Designing a nanobody against ParE

The target is the bacterial plasmid stabilization protein ParE: MAHIKLTRRANLDLVAIYDYSTEQWGEHVADEYINGLQNVLLLLQDNPKLLTYNPTISSRFQCFRHQKHWLICETIGDVIIVLTVLHTSMNLLENLKKYEPSLEQEAETLYKRLKN

The starting nanobody, numbered sequentially along its chain, is: QVQLVESGGGLVQPGGSLRLSCAASGFILLSYRSSWVRQAPGEGFEWVSSIDSFGDTYDGDSAKGRFTTSRDDAKNTLYLQMSNLQPEDTGVYYCATTYEFGDNGTPDSWGQGTQVTVSS

Predicted starting complex, target first:
């Protein structure tokens, strides 16, 4: 069994997804979408092997797709760190390559705080 | 909407028990430090207890031995199980959240509160 942790960036991504979804489709749709993401996180805790590398998305980070968003993750020991949550319409390869140094730093900072 | 909603308060006799719930919507509690805070009539806020993202709990002096804080990640809900309630426990109980890996001083979100009244 793994432990899921979200960086502040990933948490803010979820808030933004919720706000956008509420504006476009209303609260009930947005609530259902966030509940679905929460269930995916719990699924990944029980089944960490569902996180895989997808070269069309990233060669450095593990990925899992929920509907219209990719969960971008890194596993360190028994902790799965969700680094960011990105919409499928983005140029994910290009964006993740650009953000890679900050995502790696955010993951390391979070992991060090977990081990203290 | 992004919110915390408390429930489960009510009128109870001294020595009684209540379980408070705090349901989160619009965000996921998993990475947050969650706290119960209470306010008695005419008084300031008192920290009751907290649970961190690992599930470890931290109790204030008033809660030790009587109150248990827990979190159900599947339901995205925080709980406070209160036992052996006394009149001095009367007040409005709030849940509050802070991103655990940031500044711990000010909560990011607060609920509207639920009234607990302990009276014979």
């Amino acid at each position: 069994m793994a432990h899921i942790k979200l960086t502040r960036r990933a948490n803010l991504d979820l808030v933004a997804i919720y706000d956008y979804s509420t504006e476009q489709w209303g609260e009930h749709v947005a609530d259902e979408y966030i509940n679905g993401l929460q269930n995916v996180l719990l699924l990944l805790q029980d089944n960490p092997k569902l996180l895989t590398y997808n070269p069309t998305i990233s060669s450095r980070f593990q990925c899992f797709r929920h509907q219209k968003h990719w969960l971008i993750c890194e596993t360190i020991g028994d902790v799965i760190i969700v680094l960011t949550v990105l919409h499928t319409s983005m140029n994910l390869l290009e964006n993740l390559k650009k953000y890679e140094p900050s995502l790696e730093q955010e993951a390391e900072t979070l992991y060090k705080r977990l081990k203290n | 909407q992004v919110q915390l909603v408390e429930s489960g308060g009510g009128l109870v006799q001294p020595g009684g028990s209540l379980r408070l719930s705090c349901a989160a919507s619009g965000f996921i509690l998993l990475s947050y430090r969650s706290s119960w805070v209470r306010q008695a009539p005419g008084e300031g806020f008192e920290w009751v207890s907290s649970i961190d993202s690992f599930g470890d709990t931290y109790d204030g002096d008033s809660a030790k031995g009587r109150f248990t804080t827990s979190r159900d990640d599947a339901k995205n809900t925080l709980y406070l199980q209160m036992s052996n309630l006394q009149p001095e426990d009367t007040g409005v109980y709030y849940c509050a959240t802070t991103y655990e890996f940031g500044d711990n001083g000010t909560p990011d979100s607060w609920g509207q509160g639920t009234q607990v009244t302990v009276s014979s």

All structures and outcomes described here come from computation, and none has been measured.

The first round puts aspartate in place of Gly102 in the binder's CDR3, and computed binding goes up. Glycine only grazes the target's Arg8 and Arg113, whereas aspartate forms a salt bridge with Arg8. The binder's Asp103 also pairs with Arg113, and its Ile28 reaches the target's Ile34. Added negative charge probably suits this positive patch. This design becomes the current lead.

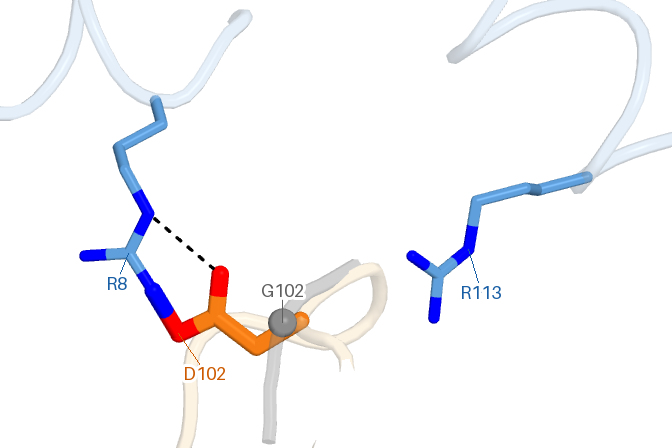
Aspartate in place of Gly102 near Arg8 and Arg113, with the old side chain gray, the new one orange and target residues blue. Only one of the repeated predictions is pictured each time, with dashes for its possible hydrogen bonds; the text counts only contacts that most of the models share.

Next comes valine in place of Ile28 in CDR1, and predicted affinity is essentially unchanged. The shorter side chain keeps the target's Leu14 and Gln38 but loses Ile34 and Leu41, while the binder's Asn76 gains a hydrogen bond to Gln38. That gain may offset the lost packing. The current lead keeps isoleucine.

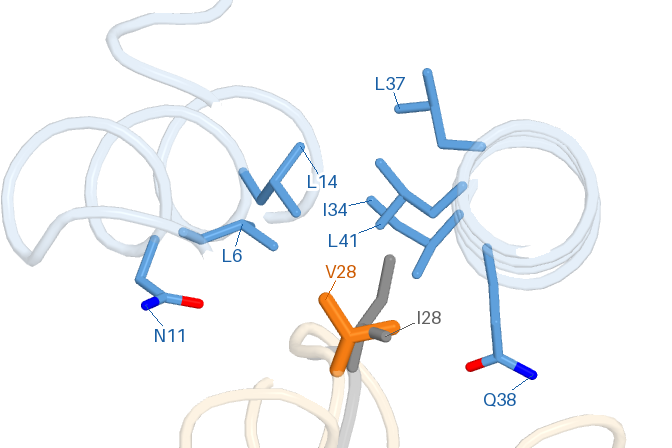
Valine in place of Ile28, with the target's Leu14, Ile34, Gln38 and Leu41.

With arginine in place of Ser31 in CDR1, computed binding goes down sharply. Serine hydrogen-bonds to the backbone of the target's Leu6, but the variant cannot be placed reliably on the target. A long, positive side chain may not fit so close to that backbone. Serine stays.

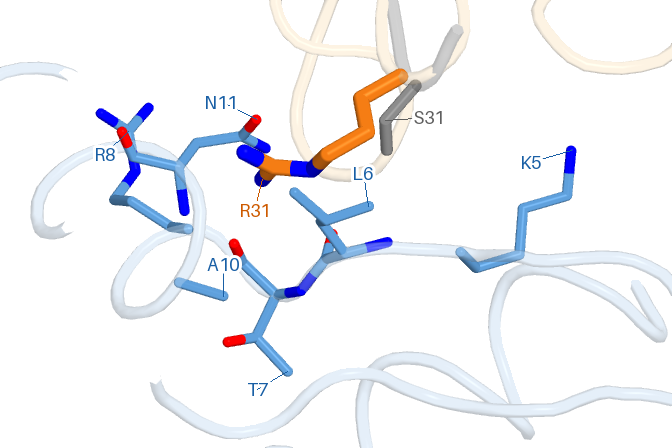
Arginine in place of Ser31, laid onto the earlier design's pose near the target's Lys5, Leu6 and Arg8.

Tryptophan in place of Asp102 makes a poorer predicted binder. The new binding geometry is uncertain, but a neutral ring cannot reproduce aspartate's salt bridge with the target's Arg8, which is a likely cost. The swap is dropped.

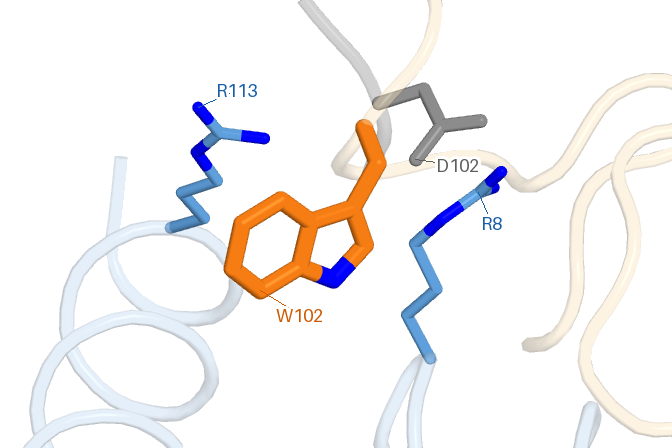
Tryptophan in place of Asp102, with the target's Arg8 and Arg113.

Tyrosine in place of Phe27 in CDR1 leaves computed binding about level. Either ring only brushes the target's Val15, so the added hydroxyl seems to have little to do. Elsewhere, the binder's Asp102 adds packing against Arg8, and its Gln1 loses a backbone hydrogen bond to the target's Tyr18. Phenylalanine is retained.

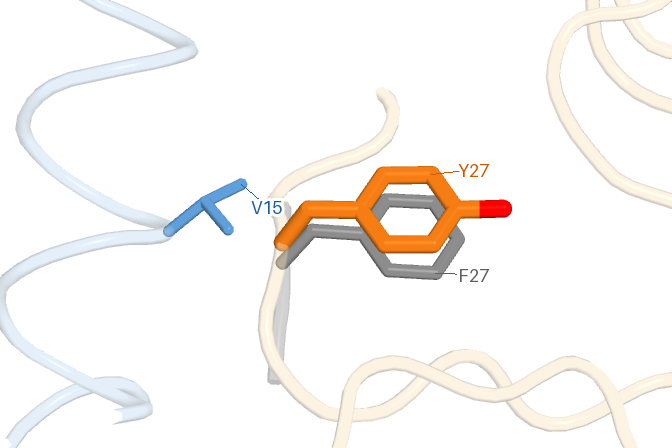
Tyrosine in place of Phe27, beside the target's Val15.

The following round tries lysine in place of Tyr99 in CDR3, and predicted affinity is much lower. Tyrosine hydrogen-bonds to the backbone of the target's Leu6 and Arg8 and lies against Thr7 and Arg8. No dependable arrangement emerges with lysine. Losing the ring and hydroxyl while bringing positive charge toward Arg8 plausibly explains the drop, and tyrosine stays.

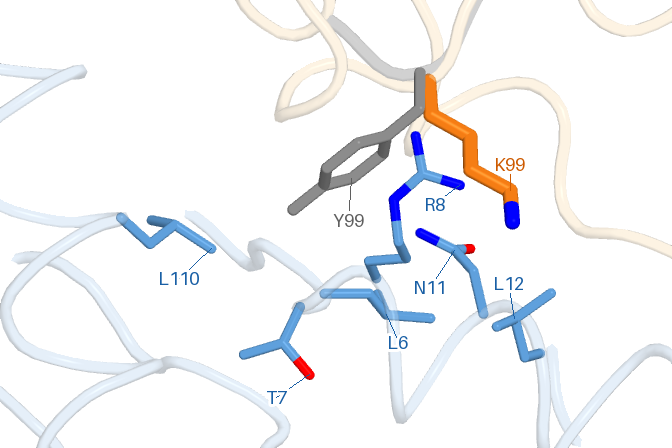
Lysine in place of Tyr99, laid onto the earlier design's pose near the target's Leu6, Thr7 and Arg8.

With glutamine in place of Leu30 in CDR1, computed binding goes down. Leucine rests against the target's Ile4 and Leu41, and glutamine trades this for a hydrogen bond to Gln45. The binder's Ser31 also shifts its hydrogen bond from the Leu6 backbone to Asn11, and its Ile28 loses Ile34. A polar contact seems a poor substitute for covering nonpolar surface, and the current lead stands.

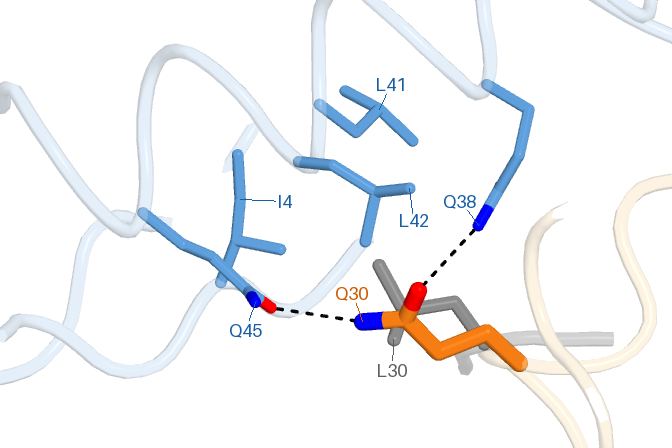
Glutamine in place of Leu30, with the target's Ile4, Leu41 and Gln45.

Valine in place of Leu30 gives a poorer predicted binder too. Its position on the target is uncertain, so its contacts cannot be read. Valine is hydrophobic but shorter than leucine, and it may fall short of the target's Ile4 and Leu41. It is not kept.

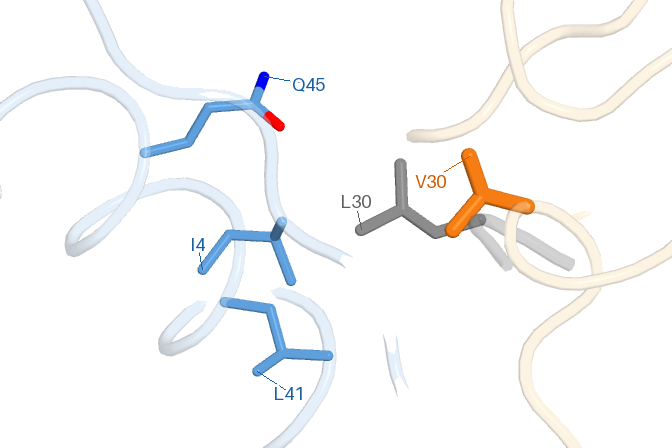
Valine in place of Leu30, with the target's Ile4, Leu41 and Gln45.

With tryptophan in place of Leu30, predicted affinity is higher. The ring keeps the target's Ile4 and Leu41 and extends to Leu6. The binder's Ser31 gains a hydrogen bond to Asn11, although its Gln1 loses backbone hydrogen bonds to Tyr18 and Glu27, and its Ile28 loses Ile34. Taken with glutamine and valine, this suggests that the site rewards size and hydrophobicity together. Trp30 joins the current lead.

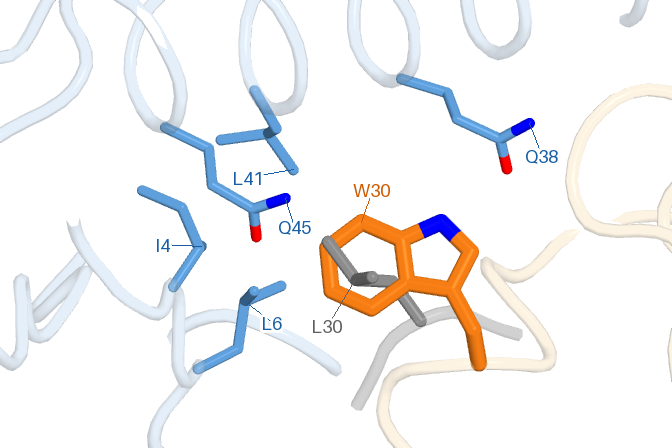
Tryptophan in place of Leu30, with the target's Ile4, Leu6 and Leu41.

Arginine in place of Tyr32 in CDR1 produces a far poorer predicted binder. Tyrosine lies against the target's Asn11, while the variant yields no trustworthy complex. A flexible, charged chain may be unable to replace the flat ring, either against the target or in supporting the loop. Tyrosine remains.

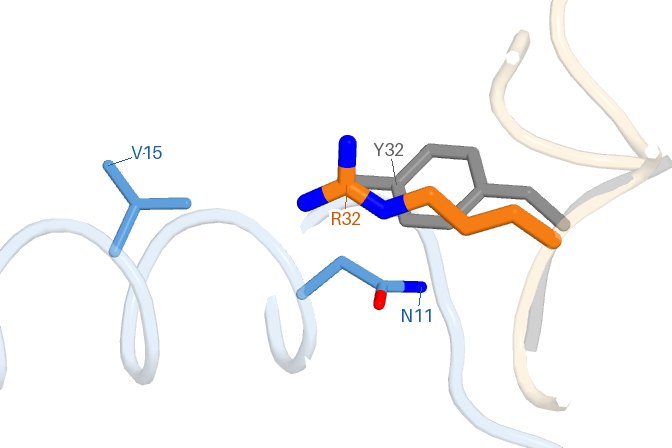
Arginine in place of Tyr32, with the target's Asn11 and Val15.

The next round puts tryptophan in place of Phe54 in CDR2, and computed binding goes up. Phenylalanine contacts the target's Lys5 and Leu114, and tryptophan keeps these while reaching His3. Lysine's long carbon chain can pack against aromatic rings, and the broader ring probably buries more of this surface. Trp54 is carried forward.

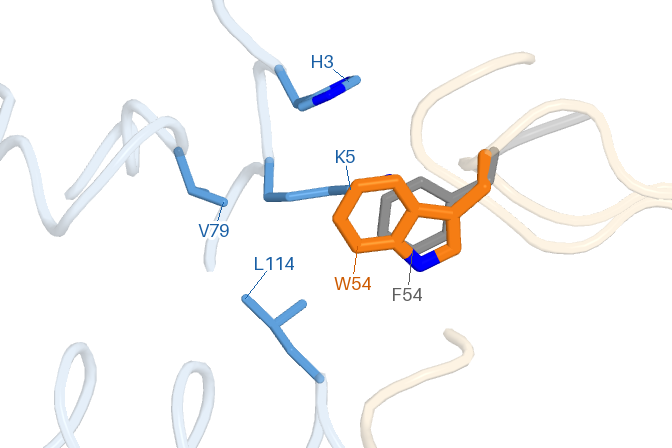
Tryptophan in place of Phe54, with the target's His3, Lys5 and Leu114.

Alanine in place of Ser34 in CDR1 makes a better predicted binder. Neither residue has a lasting contact with the target, but others shift. The binder's Trp30 trades the target's Gln38 for Gln45, its Ser31 hydrogen-bonds to the Leu6 backbone instead of Asn11, and its Gln1 gains a backbone hydrogen bond to Asp19. The effect is presumably indirect, perhaps through the seating of the loop, though the contacts do not establish a cause. Ala34 enters the current lead.

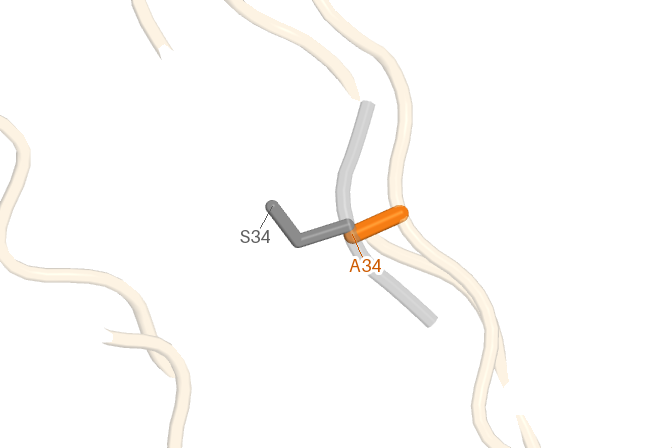
Alanine in place of Ser34, with no target residue close enough to be drawn.

With glycine in place of Asp108 in CDR3, predicted affinity is lower. Aspartate forms a salt bridge with the target's Arg8, while glycine makes no persistent contact. The binder's Asp102 is apparently not enough on its own to satisfy this arginine, and glycine may also loosen the loop. Asp108 stays.

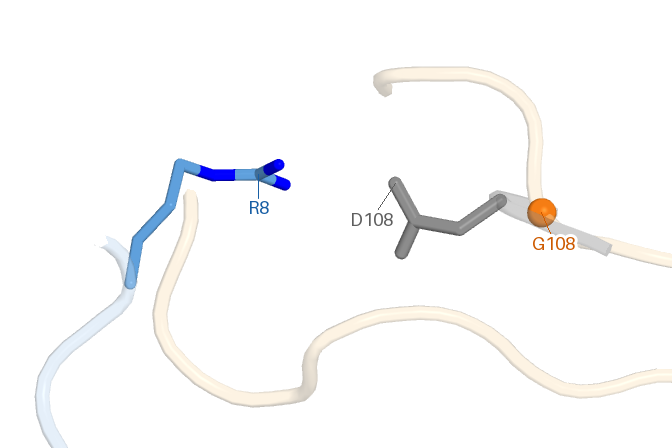
Glycine in place of Asp108, with the target's Arg8.

Leucine in place of Asp102 follows, and computed binding goes down steeply. The salt bridge disappears, and leucine merely skims the target's Arg8 and Arg113. Glycine, tryptophan and leucine differ greatly in size, yet all trail aspartate, which points to charge as the useful property. The swap is discarded.

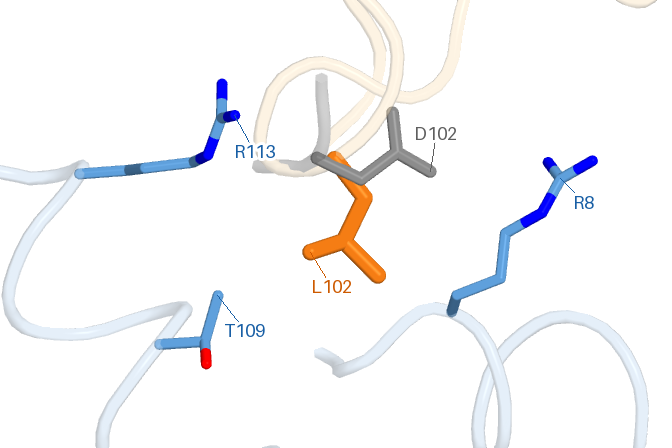
Leucine in place of Asp102, with the target's Arg8, Thr109 and Arg113.

With glutamate in place of Phe101 in CDR3, predicted affinity is far lower. Phenylalanine nestles among the target's Lys5, Leu110, Arg113 and Leu114. Glutamate gives up this packing for a contact with Thr109 and a hydrogen bond from its own backbone to Arg113. Elsewhere, the binder's Ile28 gains Leu37 and Leu41, its Trp54 hydrogen-bonds to the Leu114 backbone, and its Gln1 loses Asp19. Despite the positive charges nearby, this site seems to need a nonpolar surface, and phenylalanine stays.

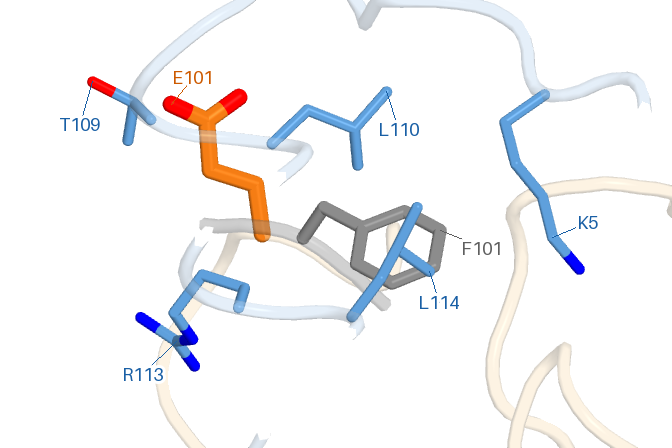
Glutamate in place of Phe101, with the target's Lys5, Thr109, Leu110, Arg113 and Leu114.

Tyrosine in place of Phe101 gives a poorer predicted binder. It keeps phenylalanine's packing partners and adds a backbone hydrogen bond to the target's Arg113, but the binder's Trp30 loses contact with Gln45 and its Ser31 no longer packs against Leu6. The local contacts do not explain the decline, though burying a polar hydroxyl may carry a cost. The current lead is unchanged.

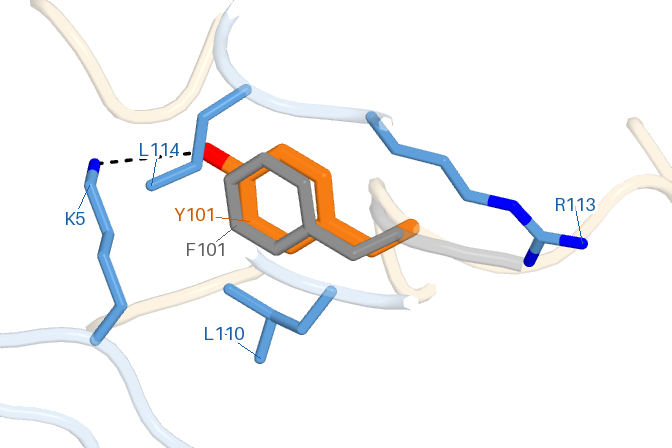
Tyrosine in place of Phe101, with the target's Lys5, Leu110, Arg113 and Leu114.

The best design overall carries Trp30, Ala34, Trp54 and Asp102. It is a far better predicted binder than the start, and its interface is modelled with confidence.

Its sequence is: QVQLVESGGGLVQPGGSLRLSCAASGFILWSYRASWVRQAPGEGFEWVSSIDSWGDTYDGDSAKGRFTTSRDDAKNTLYLQMSNLQPEDTGVYYCATTYEFDDNGTPDSWGQGTQVTVSS

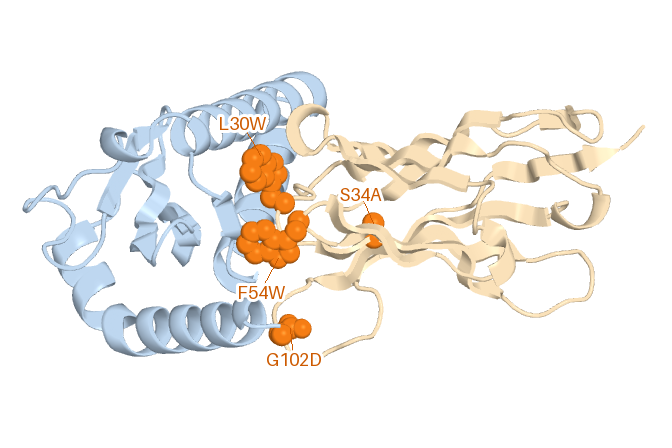
The whole final complex, with the target pale blue, the binder pale orange and side chains that differ from the start as orange spheres.

Against ParE, the predictions favor aromatic packing combined with well-placed negative charge. They prefer tryptophan at binder position 30, over the target's Ile4 and Leu41, and at position 54, against His3, Lys5 and Leu114. Phenylalanine suits position 101, beside the target's Leu110 and Leu114. The binder's Asp102 and Asp108 pair with the target's Arg8, while Asp103, never itself varied, pairs with Arg113.

The predictions also favor keeping the binder's Ser31 and Tyr99, which hydrogen-bond to the target's backbone, and Tyr32 against the target's Asn11. Alanine at position 34 appears to help indirectly, and positions 27 and 28 tolerate the conservative swaps tried. They disfavor positive side chains at binder positions 31, 32 and 99, shorter or polar ones at 30, added polarity at 101, and loss of the negative charge at 102 or 108.